Mutating a minibinder against allophycocyanin

The target was the allophycocyanin alpha chain from Cyanophyceae: MFKPLTRLTIDADGRYATDQELQFLQDFLDTAETRVSAYEKIRDNEEQIIHRWEAQKRSLPQDTFHMGDRDVTEICRRDMTNVFRCSITAILFGDLDRLREGLLIWYQTIVRAYNYTEYAKISYKVIQETVKDFLEPDEVAMVLPALKLDHTILSS

The starting binder was this: DISDKIFKNLLKFLTKLADRILELALNWDSDGSNDEDFKKAFKFFIKVAEKFLEFFEKEKKKKK

In silico complex, binder last:
Amino acid sequence: MFKPLTRLTIDADGRYATDQELQFLQDFLDTAETRVSAYEKIRDNEEQIIHRWEAQKRSLPQDTFHMGDRDVTEICRRDMTNVFRCSITAILFGDLDRLREGLLIWYQTIVRAYNYTEYAKISYKVIQETVKDFLEPDEVAMVLPALKLDHTILSS
Amino acid sequence: DISDKIFKNLLKFLTKLADRILELALNWDSDGSNDEDFKKAFKFFIKVAEKFLEFFEKEKKKKK
């Protein structure tokens, strides 16, 4: 949303925008109610979603709650909560560039520095399944691109 | 010229409003007062965006 709006302000100075240049705004309007519904359901159920994600992750044969002798459960929960909030907020205007540039690129450096990449791979894959229990199929379709971007960048 | 200035100013307004809505959306841990402000602001954004597209459609027809 934000880059197209800014570019249109610059590029359409002294002329009308084309239908193609305005398509992003029409696409937003066509999907806005679904995006808000997904956001509000996740906001209202955040604690339940995170607890279910943690339970689903704990049911896997690979231990993702210890790094050596250190229990990282609380760190993982805090970090998932923070990233998840940014990701669901980003879908309100469908602006994944802002999510990538505002959070994921710098957080990727942290994940790499602490050797959490394999834990991130599991964590950000599991959350994609977890949200399906709380959302309608069209709402899942709106959210998944942001959650898949989280997985792609943070597991790299 | 005047239509172009109105168009540009509306785009800037939509951008600033979207920024404010995202700030409200990120702060949902508050006592819930931001949730009502978020909903009102988001509905207002939708209405302004709809009117913007309607206005632009009318301006395109005039330029024929």
């Amino acid at each position: 949303m934000f880059k197209p709006l800014t570019r249109l302000t610059i590029d359409a100075d002294g002329r009308y925008a084309t239908d193609q240049e305005l398509q992003f705004l029409q696409d937003f309007l066509d999907t806005a109610e679904t995006r808000v519904s997904a956001y509000e359901k996740i906001r209202d159920n955040e604690e339940q979603i995170i607890h279910r994600w943690e339970a689903q992750k704990r049911s896997l044969p690979q231990d993702t709650f210890h790094m050596g002798d250190r229990d990282v459960t609380e760190i993982c929960r805090r970090d998932m909560t923070n990233v998840f909030r940014c990701s669901i907020t980003a879908i309100l205007f469908g602006d994944l560039d802002r999510l990538r540039e505002g959070l994921l690129i710098w957080y990727q450096t942290i994940v790499r520095a602490y050797n959490y990449t394999e834990y991130a791979k599991i964590s950000y894959k599991v959350i994609q399944e977890t949200v399906k229990d709380f959302l309608e199929p069209d709402e899942v379709a709106m959210v998944l691109p942001a959650l898949k971007l989280d997985h792609t960048i943070l597991s790299s | 010229d005047i239509s172009d200035k109105i168009f540009k100013n509306l785009l800037k307004f939509l951008t600033k409003l979207a920024d404010r809505i995202l700030e409200l959306a990120l702060n949902w841990d508050s006592d819930g007062s931001n949730d009502e402000d978020f909903k009102k602001a988001f509905k207002f954004f939708i209405k302004v965006a709809e009117k913007f597209l309607e206005f632009f459609e009318k301006e395109k027809k005039k330029k024929k």

Nothing was measured in a lab, and every structure and outcome here is a computer prediction.

The first variant was L14F + L53F + K60Q. Binder L14 touched target L5, L53 sat against target L22, L25 and Q26, and K60 formed a salt bridge with target D19. The combination was predicted to weaken the interaction, and the starting design remained the template. No reliable bound structure emerged, but the rings may have crowded their sites, and glutamine cannot form a salt bridge.

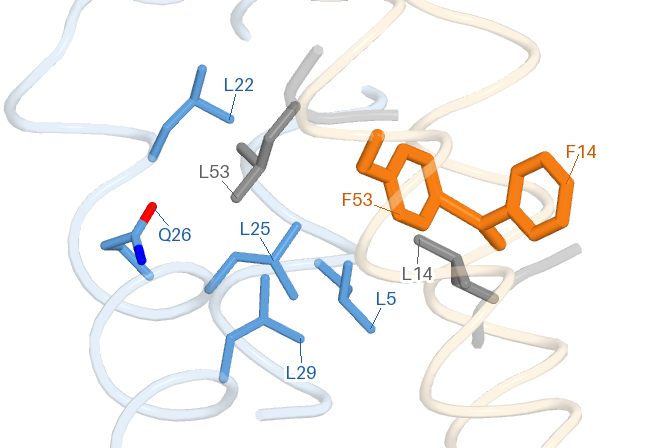
Binder L53F and L14F overlaid on the template's pose near target L5, L22, L25 and Q26, with old side chains gray, new ones orange and target residues blue. Dashes in these pictures mark polar contacts in a single prediction; the description keeps to bonds found in a majority of the models.

Next came F7Y + D19F + A25D. On the binder's first helix, F7 grazed target A12 and A17, D19 touched target F2 and paired with R98, and A25 lay against target Y39, hydrogen-bonding to it through the backbone. In silico, this looked like a downgrade. Its placement was uncertain, though burying a charge in place of the small alanine could have been costly.

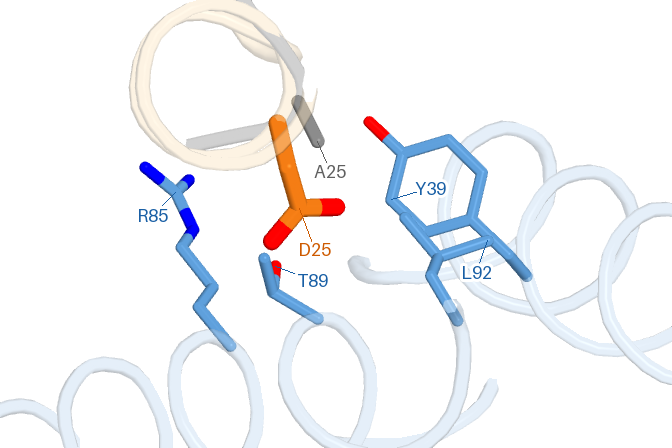
Binder A25D overlaid on the template's pose near target Y39, R85, T89 and L92.

In L11F + D35N, binder L11 had rested on target L8 and T9, while D35, on the second helix, had a salt bridge to target R43. Binding was predicted to be disfavoured. With no dependable model of the complex, the effects of added bulk and lost charge could not be separated.

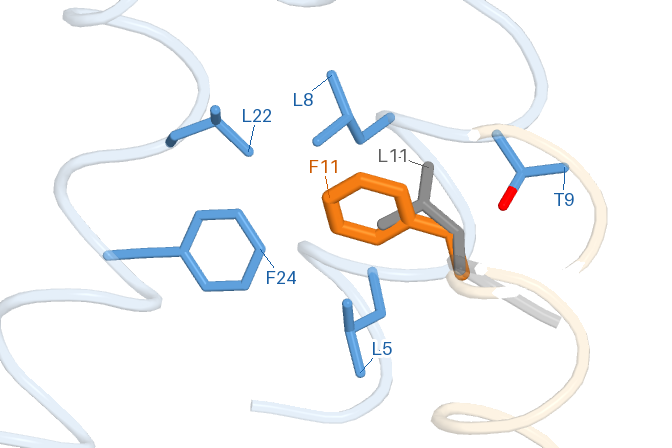
Binder L11F near target L5, L8 and T9.

F7Y + D19W + W28Y revisited binder F7, near target A12, and binder D19, paired with target R98. It also changed W28, a loop residue spread across target Y39, R43, E46, R85 and I88. Predicted binding weakened, and no convincing arrangement was found. Tyrosine may have covered that broad patch less well, while tryptophan could not pair with arginine as aspartate had.

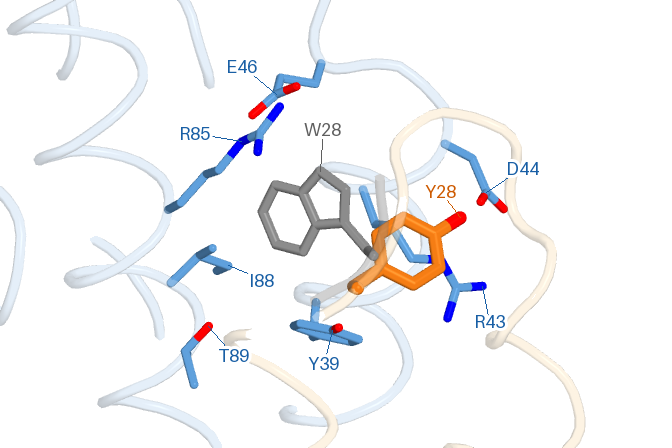
Binder W28Y overlaid on the template's pose near target Y39, R43, E46, R85 and I88.

L26E + E50H + E59D replaced binder residues that touched target C86 and T89, L29, and Y16, respectively, the last with a hydrogen bond. The computed result was a step down. The binder could not be placed reliably, but a charged glutamate seemed a poor substitute for leucine against the target's cysteine and threonine.

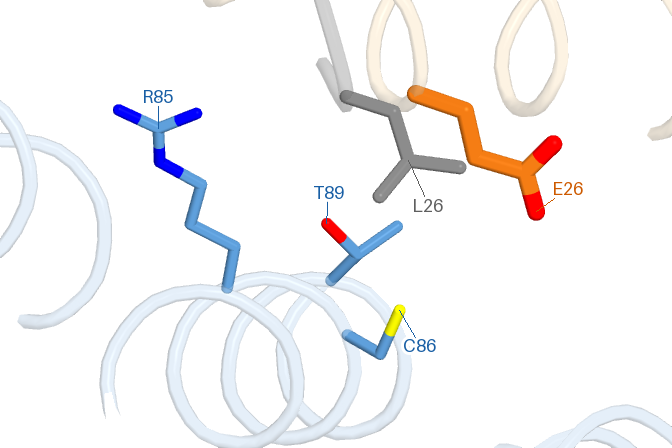
Binder L26E near target R85, C86 and T89.

A25L + F42T changed the alanine beside target Y39 and the phenylalanine nestled among target F28, A32, V36, L92 and F93. Under this variant, the interaction was expected to suffer. No trustworthy complex formed in the prediction. Threonine probably left the hydrophobic pocket underfilled, and leucine may have been too large at binder position 25.

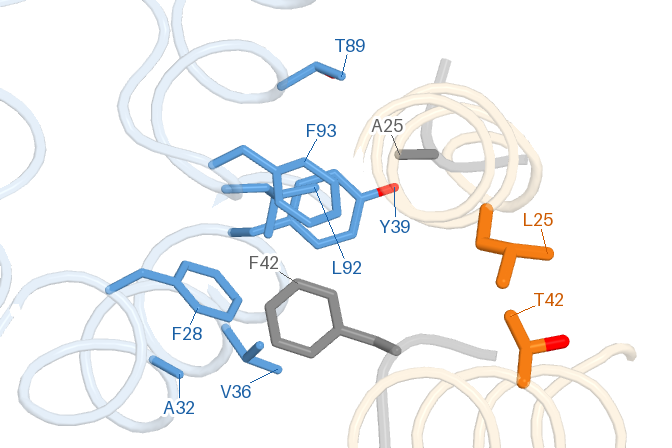
Binder F42T and A25L overlaid on the template's pose near target F28, V36, Y39, L92 and F93.

F38Y + I46L + F52Y made conservative swaps along the second helix. Binder F38 had touched target Y39 and L92, I46 target F28 and A32, and F52 target L25. Together they lowered predicted binding and left the pose unresolved. The added hydroxyls may have lacked partners on this greasy surface.

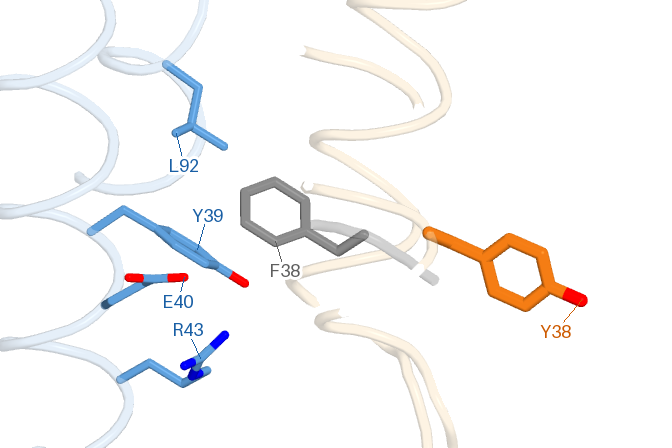
Binder F38Y overlaid on the template's pose near target Y39, E40, R43 and L92.

D35E + K63E lengthened the acid paired with target R43 and reversed the charge of a lysine lying against target Y16. The calculation suggested a poorer binder. It gave no firm placement, and the old contacts did not explain the loss.

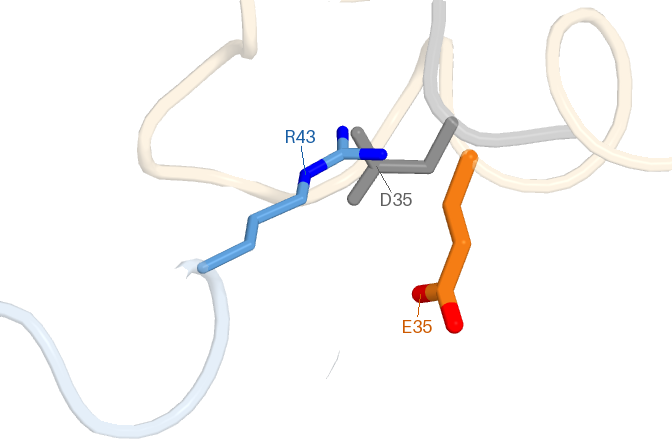
Binder D35E beside target R43.

In D4Q + F38Y + F42K, binder D4 had touched target G14, F38 had met target Y39 and L92, and F42 had filled the pocket around target V36. Binding was again predicted to be disfavoured, with no credible pose. A lysine charge among hydrophobic residues was the likeliest problem.

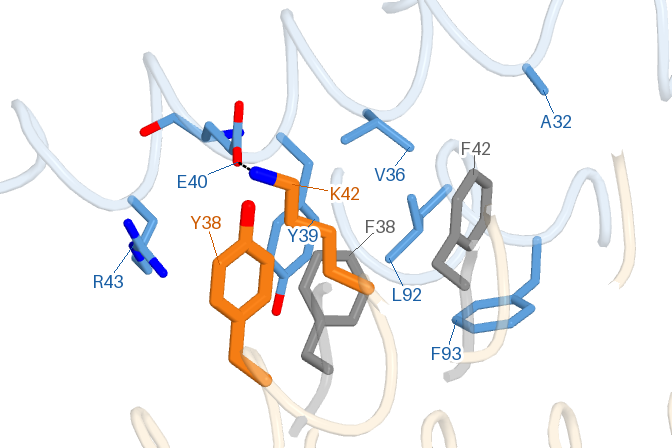
Binder F42K and F38Y near target V36, Y39, L92 and F93.

S3D + F7Y + D35K altered binder S3, which grazed target Y16, F7, which grazed target A12 and A17, and D35, the partner of target R43. It was predicted to strengthen the interaction and became the template. Binder D3 remained peripheral, Y7 settled against target A12, and K35 formed a salt bridge with target D44 while still touching R43. The charge reversal probably worked because the target offered both charges side by side, though no mutation could be credited alone. F7Y had also appeared in losing variants, so a group's result was no verdict on each member.

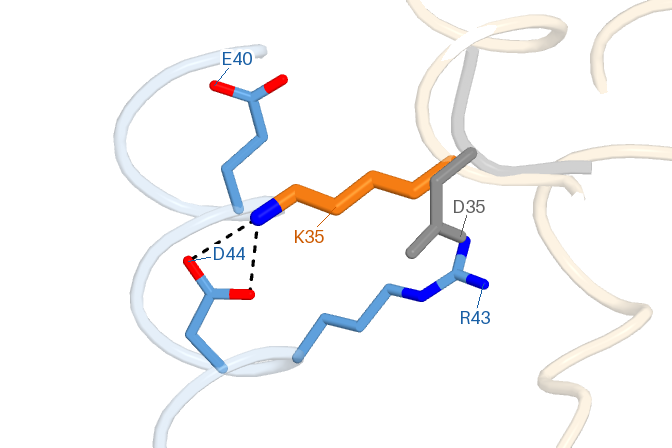
Binder D35K near target E40, R43 and D44.

F42M + A49E + F56E changed the pocket phenylalanine near target V36, along with binder A49, on target L25 and L29, and binder F56, on target Y16, A17 and L22. In silico, this was a large downgrade from the new template. No reliable complex emerged, plausibly because charges now faced the target's leucines and methionine filled the pocket less well than a ring.

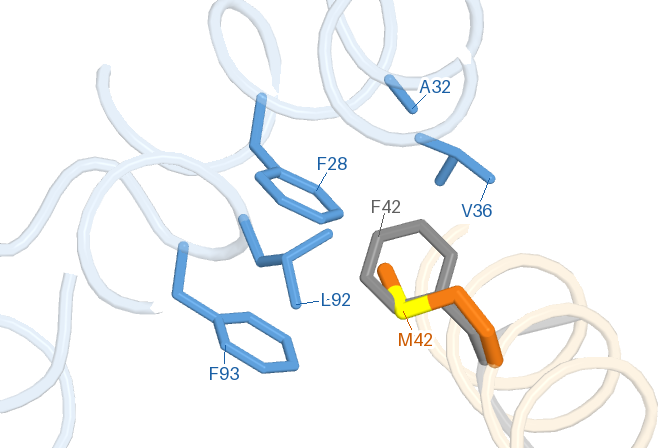
Binder F42M near target F28, A32, V36, L92 and F93.

L11R + A25R replaced the binder residues against target L8 and Y39. Binding was predicted to be strongly disfavoured, and the placement became uncertain. Long, charged arginines probably suited neither of these close nonpolar contacts.

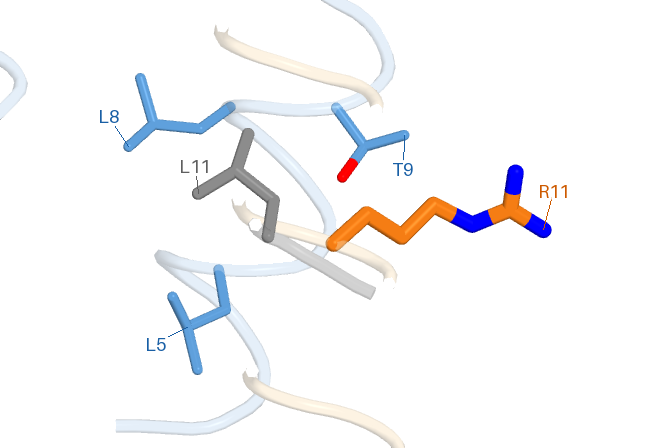
Binder L11R overlaid on the template's pose near target L5, L8 and T9.

In A18H + I46V, binder A18 had touched target F2 and F93, and I46 had touched target F28, L29 and A32. The pair improved predicted binding and was carried forward as the template. Binder H18 kept the alanine's contacts, reached target M1 and hydrogen-bonded to the backbone of target F2. The smaller V46 retained only target F28, and binder D19 lost its bridge to target R98. Histidine's extra reach was a plausible source of the gain, although it was never tried alone.

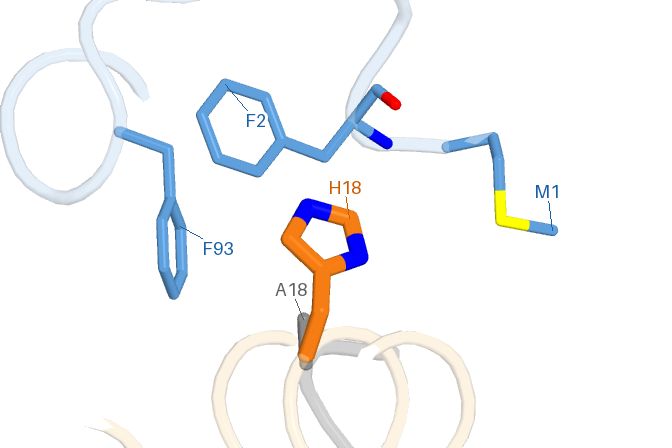
Binder A18H near target M1, F2 and F93.

V46M + K63Y enlarged the valine on target F28 and replaced a lysine that by now only brushed target Y16. Computationally it looked like a wash, and the template stayed. Binder M46 regained target L29 and A32, and Y63 rested against target Y16. Extra contact at these sites apparently added little.

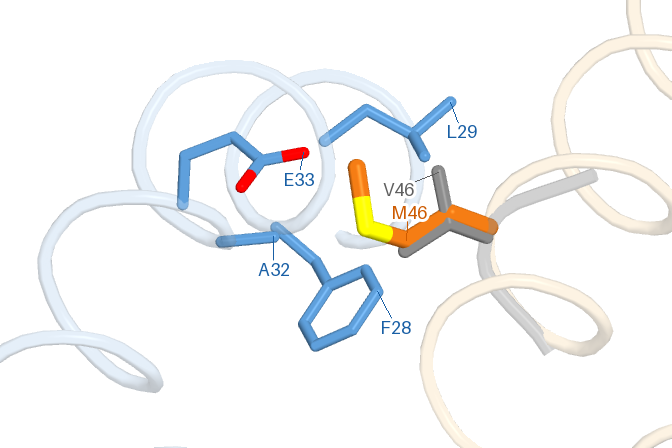
Binder V46M near target F28, L29, A32 and E33.

L14I + F42Q + K60E changed binder L14, on target L5, F42, on target F28, A32 and V36, and K60, paired with target D19. The interaction was expected to be far weaker, and no dependable pose was found. Glutamine was probably too polar for the pocket, and glutamate may have repelled the target's aspartate.

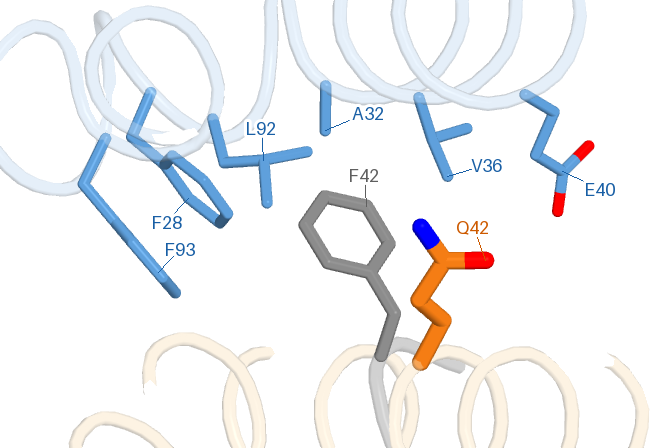
Binder F42Q overlaid on the template's pose near target F28, A32, V36, L92 and F93.

In Y7L + K35W + F38N, binder Y7 had touched target Y16 and hydrogen-bonded to the backbone of target A17. Binder K35 had paired with target D44, and F38 had lain on target V36, Y39 and L92. Predicted binding was about unchanged, so the mutations were not kept. Binder L7 still touched target Y16, and W35 spread over target Y39, R43, R85 and I88. Binder N38 made only glancing contact, and A25 came away from target Y39. The tryptophan's broad packing may have offset the losses.

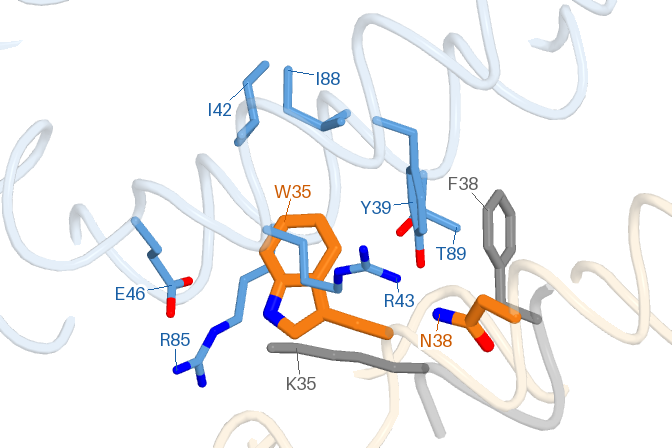
Binder K35W and F38N, with the old binder overlaid on the new pose, near target Y39, R43, R85 and I88.

T15L + L22I + E59V changed binder residues touching target M1, F93 and Y16, respectively. In silico, this was a large upgrade, and it became the template. Binder L15 packed against target F2 and L5, I22 touched target T89 as well as F93, and V59 stayed on target Y16. Binder D4 gained a hydrogen bond to that tyrosine, while H18 lost its bond to target F2. Trading polar side chains for hydrophobic ones probably suited these surfaces, though the individual contributions were unknown.

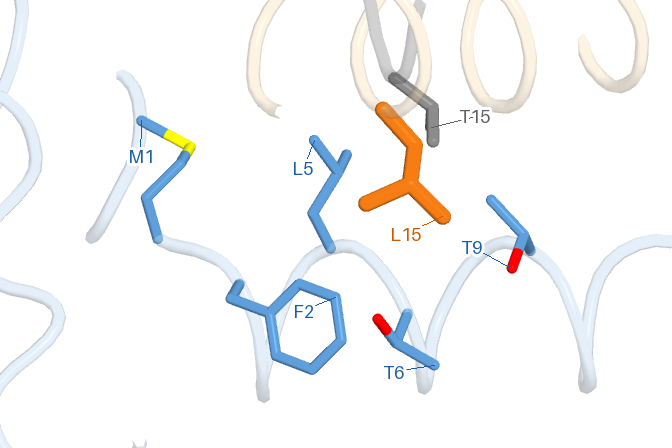
Binder T15L near target M1, F2, L5, T6 and T9.

That variant was the best design, with a confidently modelled interface and far better predicted binding than the start. It carried S3D + F7Y + T15L + A18H + L22I + D35K + I46V + E59V.

Its sequence was: DIDDKIYKNLLKFLLKLHDRIIELALNWDSDGSNKEDFKKAFKFFVKVAEKFLEFFEKVKKKKK

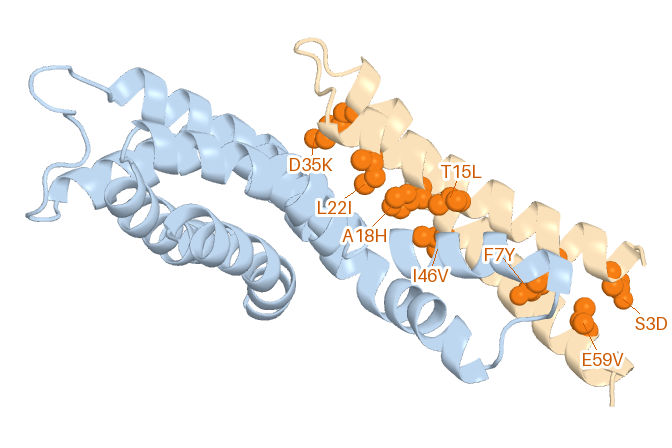
The final complex, with the target pale blue, the binder pale orange and side chains changed from the start as orange spheres.

Overall, the predictions favoured hydrophobic coverage from both binder helices. On the first, L11, L14 and L15 covered target F2, L5 and L8, I21 and I22 met target F93, and L26 met target C86 and T89. On the second, F42 filled the pocket around target V36, while A49, F52, L53 and F56 covered target L22, L25 and L29, and V59 lay on target Y16. Around this core, the predictions favoured side chains with polar partners: binder Y7 by the backbone of target A17, H18 finally hydrogen-bonded to target D95, and lysines at 35 and 60 facing target D44 and D19.

Binder positions 7, 35, 38, 46 and 63 tolerated some variety. Every variant that replaced F42, enlarged A25, removed K60 or put a charge at binder position 11, 26, 49 or 56 was predicted to bind less well. Those mutations always came with others, but the pattern favoured a ring at 42, a small residue at 25 and keeping charges away from the target's hydrophobic face.